# Reshaping a minibinder for a pyruvate kinase C-terminal domain

A phenylalanine at the end of a helix was the landmark of this site, with leucine, valine and arginine side chains from the binder gathered around it. It belonged to the target, a pyruvate kinase C-terminal domain-containing protein from Atribacterota.

The target sequence: MTELFESVKKRAKELGVKKIVVASSTGDSAKRAVRELGTKDYEIIVVTDRAGVIWDVGSMSEKMRREYEIKAGTKEYSSGIAHDLPVRKELKDMGVSWIIQATEVFRGINIPGGFNMAQVIAQTLYLFGSGTKVAIEITLIACDAGAVRAGEDVIAIVEMVN

The starting minibinder, 83 residues long: FDRRPPPEVDPDGELSEAYVRLVRDLDRRAGIPDPDRLIEELRELRRRVVRRLGPDPPAVPVRIPEDISLPSILEILQYIAPN

The two are predicted to dock like this:
């Protein structure tokens, strides 16, 4: 994990990037990013899961539960740090610029007999790995929210969990 | 965020037959010229991205163009792993 953030800082300096977009379901990866990167040299933008995402904790492996830092006994994991006022306040106090609840930028519109081009684009991005797809996804969401301008360079941090 | 690999992704870097058929069907309906060229560009870009960042990178440099389309997706991917 520390190797990740050292690599991110090195790449950010090479590219002249100051904006970091972080995917975070529970806020834990966002807090880690703020601790490792600081907010003096970087603007940290957090994108969290869309409203209504519910994870079935009971079907998770022990490894997945640990990765999501889910407390024992929780029946359902509900992502929504935009609605979790204590976590949201903590992130703001730590210096996070934006906490953006995700939209479904790749949902598209299904028309009988037609193509859903948004889903074709998502399928194309998956050819480059789930991390690449999510990195582009959260940057698009941040653009739609006004946190990132088109043509602006960022580094997107996307972990498998939290 | 959905991180499950789609069935159209070949772990050895080749594009699946299902994805190739999808792109060719888009040509018939959307008028994309030379879909075989697009497929070859995607194969080359995939090899380059995987070589530089790995098959599932935890952090990715991103630049979003004004419009999102298949050509602009190539621009985004080229920024990730420039030639």
């Amino acid at each position: 994990m520390t190797e990740l953030f050292e690599s991110v800082k090195k790449r950010a300096k090479e590219l002249g990037v100051k904006k970091i977009v972080v995917a975070s379901s529970t806020g834990d990866s966002a807090k880690r990013a703020v601790r490792e990167l600081g907010t003096k040299d970087y603007e940290i933008i957090v994108v969290t899961d869309r409203a209504g995402v519910i994870w079935d904790v009971g079907s998770m492996s022990e490894k997945m539960r640990r990765e999501y830092e889910i407390k024992a006994g929780t029946k359902e994991y509900s992502s929504g740090i935009a609605h979790d006022l204590p976590v949201r306040k903590e992130l703001k106090d730590m210096g996070v610029s934006w906490i953006i609840q995700a939209t479904e930028v790749f949902r598209g519109i299904n028309i009988p007999g037609g193509f859903n081009m948004a889903q074709v684009i998502a399928q194309t991005l998956y050819l480059f790995g789930s991390g690449t797809k999510v990195a582009i996804e959260i940057t698009l969401i941040a653009c739609d929210a006004g946190a990132v301008r088109a043509g602006e360079d960022v580094i997107a941090i996307v972990e498998m969990v939290n | 965020f959905d991180r499950r690999p789609p069935p159209e992704v070949d772990p050895d870097g080749e594009l699946s037959e299902a994805y190739v058929r999808l792109v060719r069907d888009l040509d018939r309906r959307a008028g994309i010229p030379d879909p075989d060229r697009l497929i070859e560009e995607l194969r080359e870009l995939r090899r380059r991205v995987v070589r530089r960042l790995g098959p599932d990178p935890p952090a990715v440099p991103v630049r979003i163009p004004e419009d999102i389309s298949l050509p602009s997706i190539l621009e985004i991917l080229q920024y990730i792993a420039p030639n």

The binder's three helices lay against a mostly hydrophobic surface that included that phenylalanine, F128, while its short strand paired with the target's strand at V154 to I157. A script chose the substitutions, and each candidate was built on and compared with the best design so far, the baseline. All structures and changes in binding were computed, not measured.

## P61T + I76A

The binder's P61, in the strand, touched the target's L15, and I76, in the third helix, touched the target's I136. When P61T + I76A was introduced, the predicted complex was weaker. T61 kept L15 and added the target's D153, but A76 had no lasting contact. Shortening that hydrophobic side chain may have cost packing, though either substitution could have been responsible.

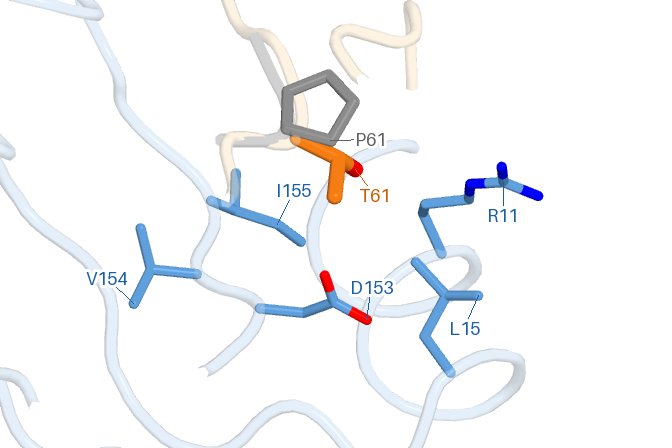
P61T near the target's L15 and D153, with the old side chain gray, the new one orange and target residues blue. Each close-up shows one of several predicted models, with close polar atoms joined by dashes; some don't hold up in repeat predictions, and the text doesn't count them.

## R29I

R29, in the binder's first helix, lay against the target's F115 and hydrogen-bonded to the backbone of G113. For the R29I variant, the interface was predicted to bind far worse. The complex could not be modelled with confidence, so the new contacts were unknown. Isoleucine probably lacked the reach and polar tip that suited this target loop.

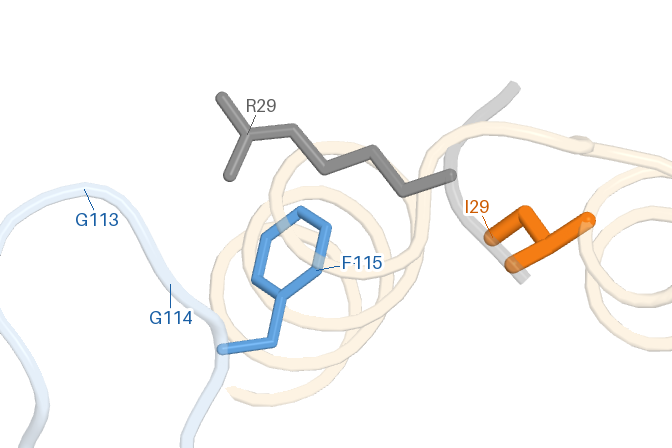
R29I, laid onto the earlier design's pose, beside the target's G113, G114 and F115.

## I64L

Just past the strand, the binder's I64 rested on the target's T139, L140 and C143 and made a backbone hydrogen bond with G151. Put simply, I64L made the modelled binder stick more tightly, and it became the baseline. L64 kept the same partners, so those contacts did not explain the gain. Leucine branches farther from the backbone and may have fitted the patch more comfortably.

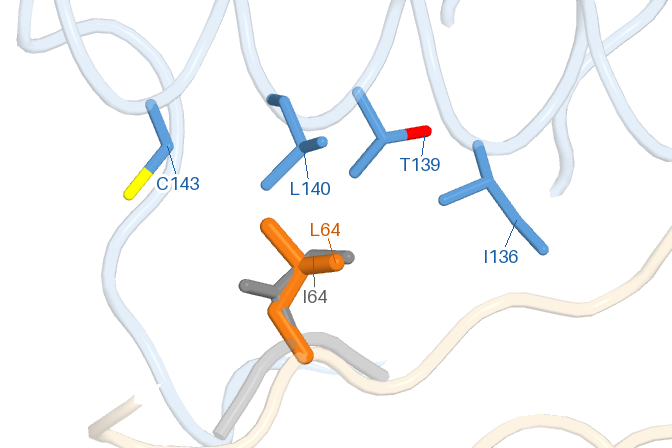
I64L against the target's I136, T139, L140 and C143.

## P58Q + V60L

The binder's P58 touched the target's L4 and E159, with backbone bonds to V158 and E159. V60 touched the target's A135 and paired with A156. P58Q + V60L rendered the binder more potent in predicted binding, and both were carried forward. Q58 gave up E159, while L60 additionally reached the target's T132. The longer leucine may have filled space beside that helix, but this candidate could not separate the two effects.

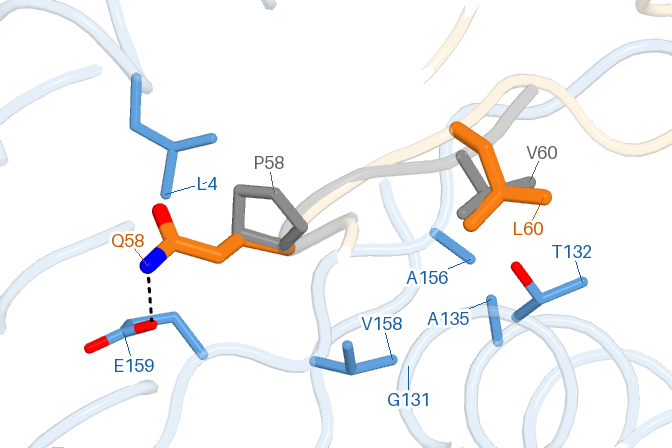
P58Q and V60L among the target's L4, T132, A135, A156 and V158.

## Q58L + R63E

The binder's Q58 contacted the target's L4 and V158, while R63 touched G151 and formed a salt bridge with the target's D153. With Q58L + R63E introduced, the computed complex was much weaker. L58 kept its partners, but E63 put a negative charge beside D153. Trading attraction for repulsion was the likelier cause, although it was not tested alone.

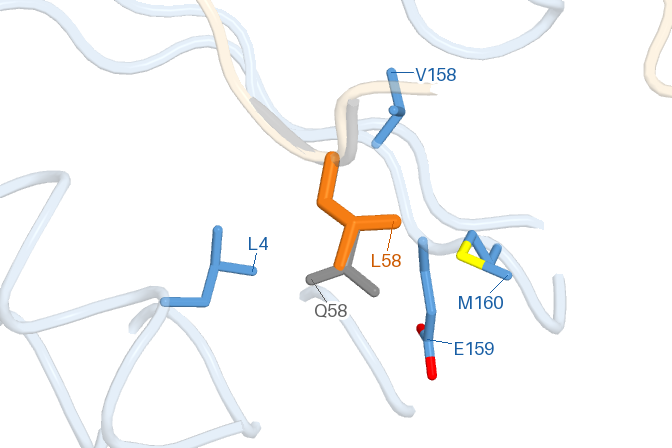
Q58L near the target's L4, V158 and E159.

## L42F + P65G

L42, in the binder's second helix, touched the target's L127, and P65 only grazed the target's A150. For this variant, predicted binding was far worse. F42 shifted to the target's T124 and F128, while the binder's L64 lost C143 and I68 lost L140. The bulky ring may have displaced the helix, or glycine may have loosened the loop.

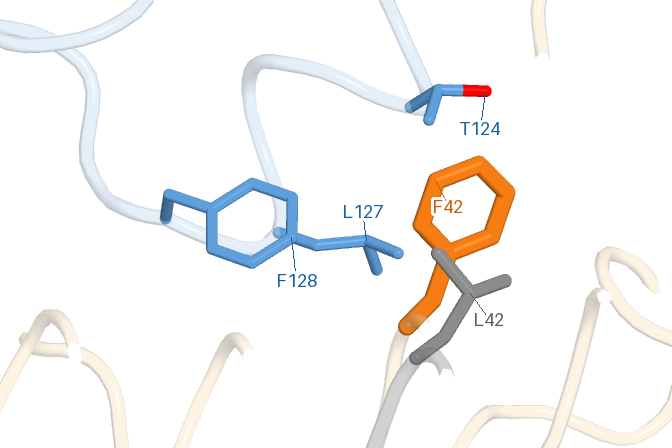
L42F beside the target's T124, L127 and F128.

## A59V

The binder's A59, in the strand, touched the target's I157. In short, A59V was predicted to make the binder stick less tightly. V59 met the target's L4 and V8 instead, and the binder's P57 lost the target's T132. The extra bulk may have nudged the strand out of place.

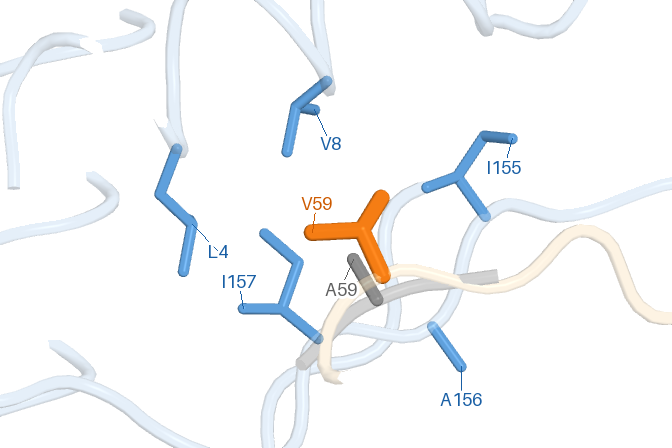
A59V among the target's L4, V8 and I157.

## R3F + V20L

Neither R3, near the binder's N-terminus, nor V20, in its first helix, had a persistent target contact in the baseline. R3F + V20L rendered the binder more potent in predicted binding, and this became the baseline. Neither new side chain settled on the target, though the binder's L74 gained the target's F128 and L26 lost V120. The contacts offered no clear explanation, and the effect may have been indirect.

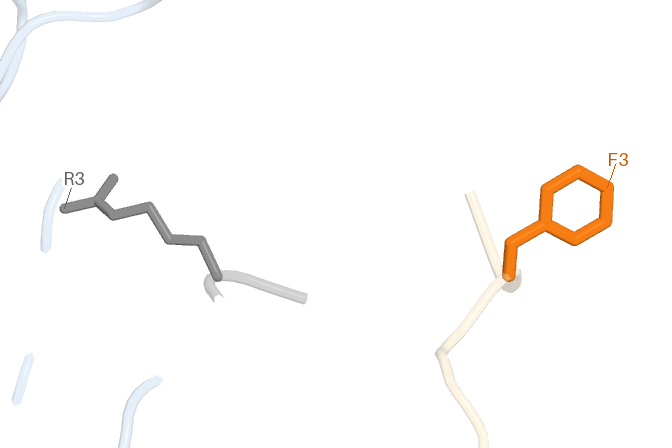
R3F, with the old binder laid onto the new pose and no target residue close enough to draw.

## Q58P

Q58, just before the binder's strand, touched the target's L4 and made a backbone bond with V158. When proline was restored here alone, the predicted complex was much weaker. P58 kept both partners and regained the target's E159, so local contacts did not explain the loss. Its rigid ring may have suited the approach to the strand less well than glutamine did.

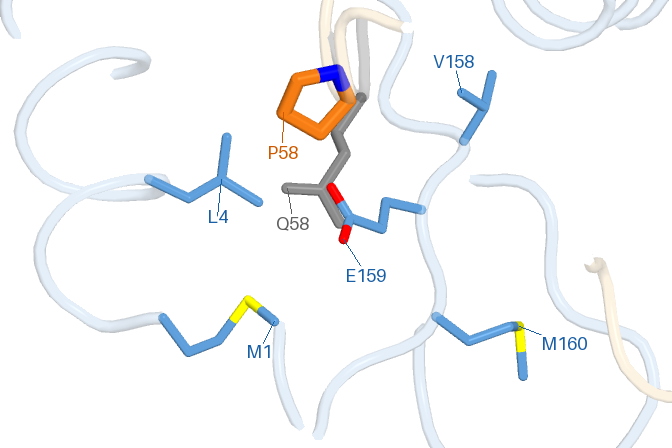
Q58P near the target's L4, V158 and E159.

## P11A + A59V

The binder's P11, in a loop, had no stable target contact, while A59 touched the target's I157. For the P11A + A59V variant, the modelled interface bound worse. A11 stayed off the target, and V59 again traded I157 for L4 and V8. The valine was the likelier cause, given its earlier result.

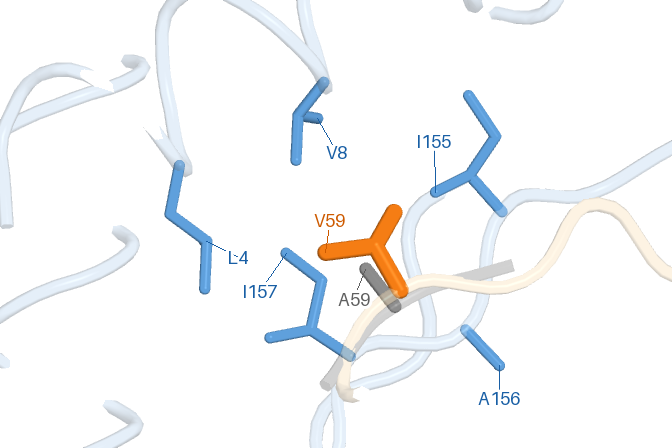
A59V beside the target's L4, V8 and I157.

## R29H + R46D

The binder's R29 lay against the target's F115, and R46, in the second helix, against L127 and F128. Put simply, R29H + R46D was expected to make the binder stick far less tightly. H29 only brushed F115, and D46 lost L127. Arginine's long chain can cover hydrophobic surface, and both shorter replacements probably covered less, though their shares were unclear.

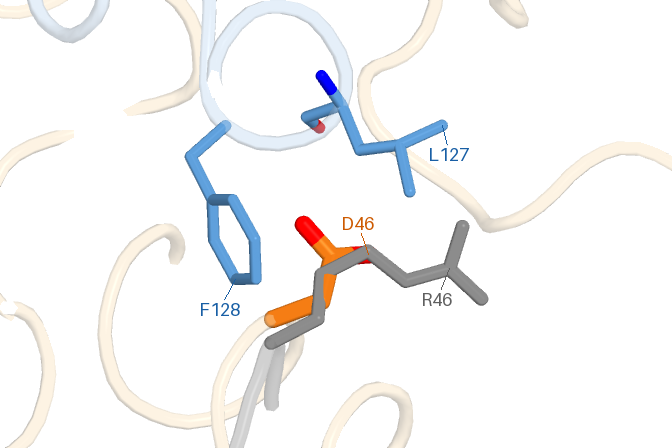
R46D next to the target's L127 and F128.

## P61W + I76Y

The binder's P61 touched the target's L15, and I76 touched I136. P61W + I76Y left the binder less potent in predicted binding. Both aromatic residues kept those partners, and W61 added a hydrogen bond to the target's D153. These contacts did not explain the decline, although losing proline's backbone restraint might have contributed.

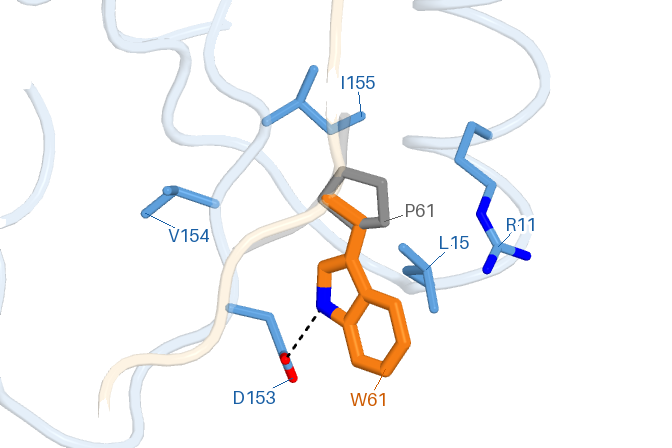
P61W near the target's R11, L15 and D153.

## L26Y + I76P

L26, in the binder's first helix, touched the target's F115 and M117, while I76 touched I136. When L26Y + I76P was introduced, the predicted complex was about as tight as before, and the baseline stayed. Y26 added the target's V120, and P76 retained I136 despite proline's tendency to disturb helices. Both may have been tolerated, or a gain may have offset a loss.

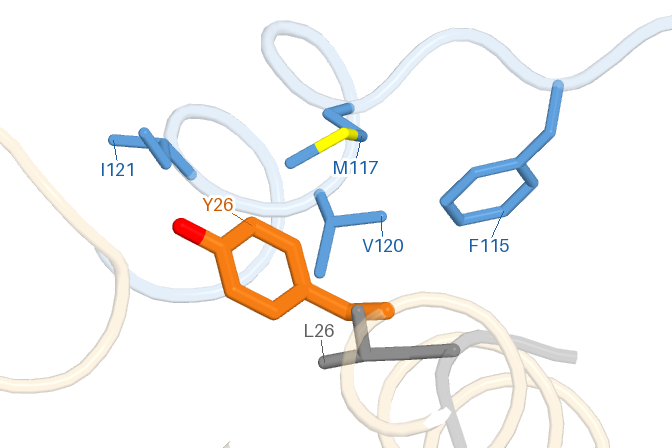
L26Y among the target's F115, M117, V120 and I121.

## A59V on the R3F + V20L baseline

The binder's A59 still rested on the target's I157. For the lone A59V variant, predicted binding was far worse on this baseline. Once more V59 moved to the target's L4 and V8, and the binder's P57 lost T132. The recurring pattern suggested too little room for a branched side chain.

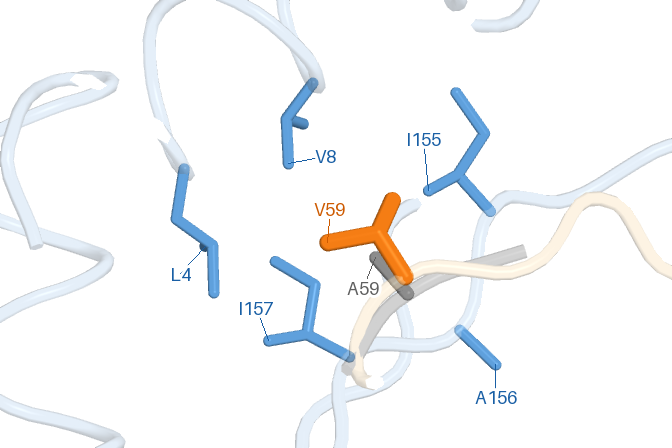
A59V with the target's L4, V8, I155 and I157.

## L26R + L60V

The binder's L26 touched the target's F115 and M117, and L60 touched T132 and A135. In brief, L26R + L60V made the modelled binder stick much less tightly. R26 kept its partners but brought charge to a hydrophobic patch. V60 lost T132, and the binder's A59 and P61 lost the target's I157 and L15, respectively. Either the charge or a poorly seated strand could have been responsible.

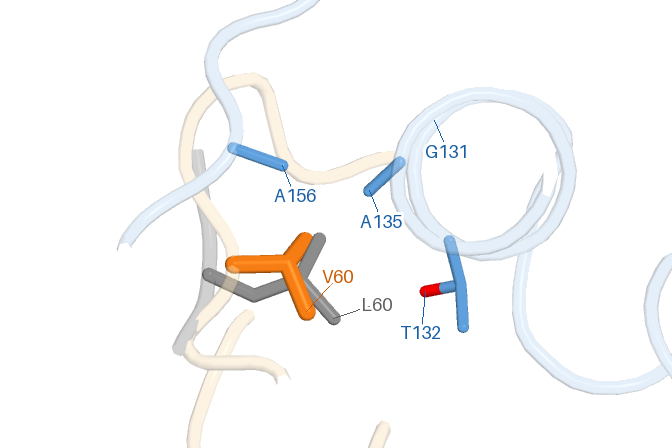
L60V near the target's T132, A135 and A156.

## P61I + L64I

The binder's P61 touched the target's L15, while L64 sat on T139, L140 and C143. P61I + L64I rendered the binder less potent in computed binding. I61 added the target's R11, and I64 kept the same partners. Undoing the favorable I64L substitution probably contributed, so the effect of replacing proline remained uncertain.

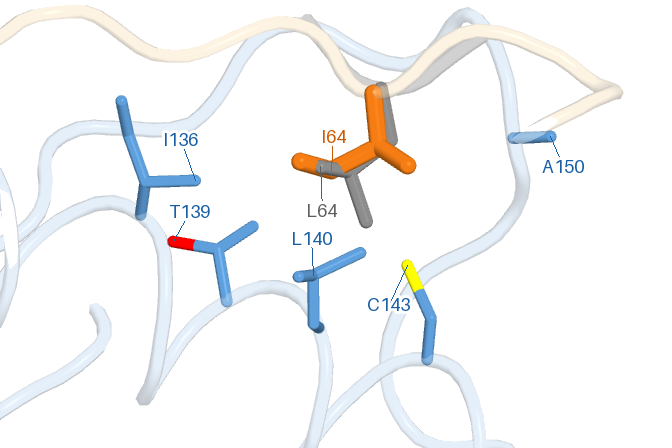
L64I against the target's T139, L140 and C143.

## Y79H

Y79, in the binder's third helix, hydrogen-bonded to the target's D153. With Y79H introduced, the predicted complex was far weaker. H79 kept a hydrogen bond to D153, so that contact did not explain the drop. Reaching it with a shorter side chain may have shifted the binder, whose L22, L42 and P57 lost the target's Q123, L127 and T132, respectively.

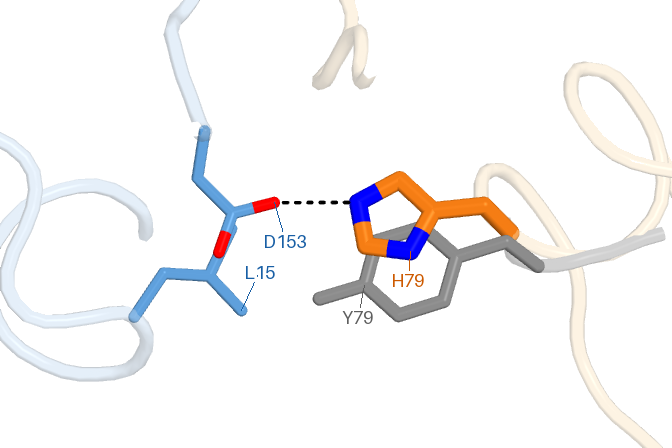
Y79H near the target's L15 and D153.

## V9I + L60V

The binder's V9, in a loop, touched the target's F128, and L60 touched T132 and A135. For this variant, the interface was predicted to bind far worse. I9 left F128 and only skimmed the target's Y126, L127 and G129, while V60 again lost T132. Either loss could have mattered.

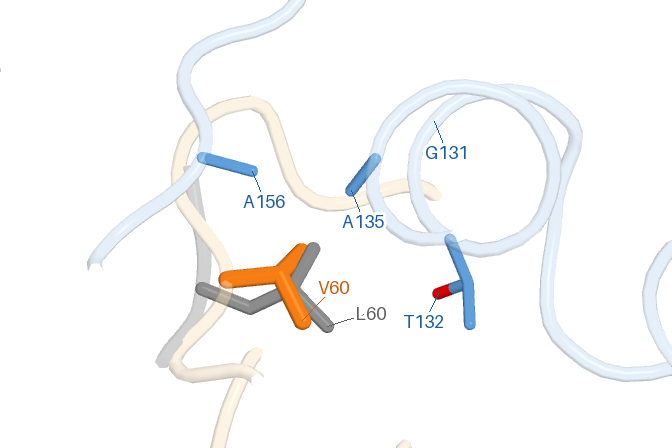
L60V beside the target's G131, T132 and A135.

## What this target wants

The best design combined R3F + V20L + P58Q + V60L + I64L and was predicted to bind far better than the start.

Its sequence: FDFRPPPEVDPDGELSEAYLRLVRDLDRRAGIPDPDRLIEELRELRRRVVRRLGPDPQALPVRLPEDISLPSILEILQYIAPN

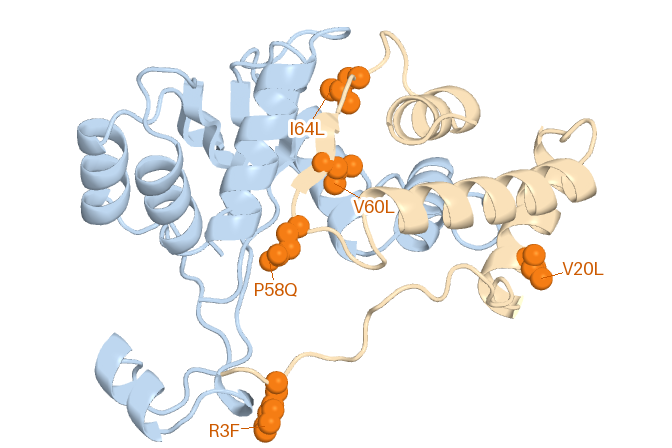
The final complex, with the target pale blue, the binder pale orange and side chains that differ from the start as orange spheres.

The predictions favored a binder strand paired with the target's strand, backbone to backbone. Along it and its flanks, they favored glutamine over proline at 58, a small alanine at 59, and leucine at 64 against the target's T139, L140 and C143. Leucine at 60, reaching the target's T132, and proline at 61 also looked preferable, though neither was tested alone. The target's D153 was best served by the binder's R63 and Y79.

On the helical face, the favored design surrounded the target's L127 and F128 with hydrophobic side chains, including the binder's V9, L42, L45, V49, L74 and L77, together with the long chain of R46. The binder's Y19 hydrogen-bonded to the target's T124, and L26 and R29 covered F115.

The predictions argued most directly against isoleucine at binder position 29, proline at 58, valine at 59 and histidine at 79. Paired substitutions also cautioned against acidic residues at 46 and 63. Extra contacts alone were a poor guide, since several candidates gained them and were still predicted to bind worse.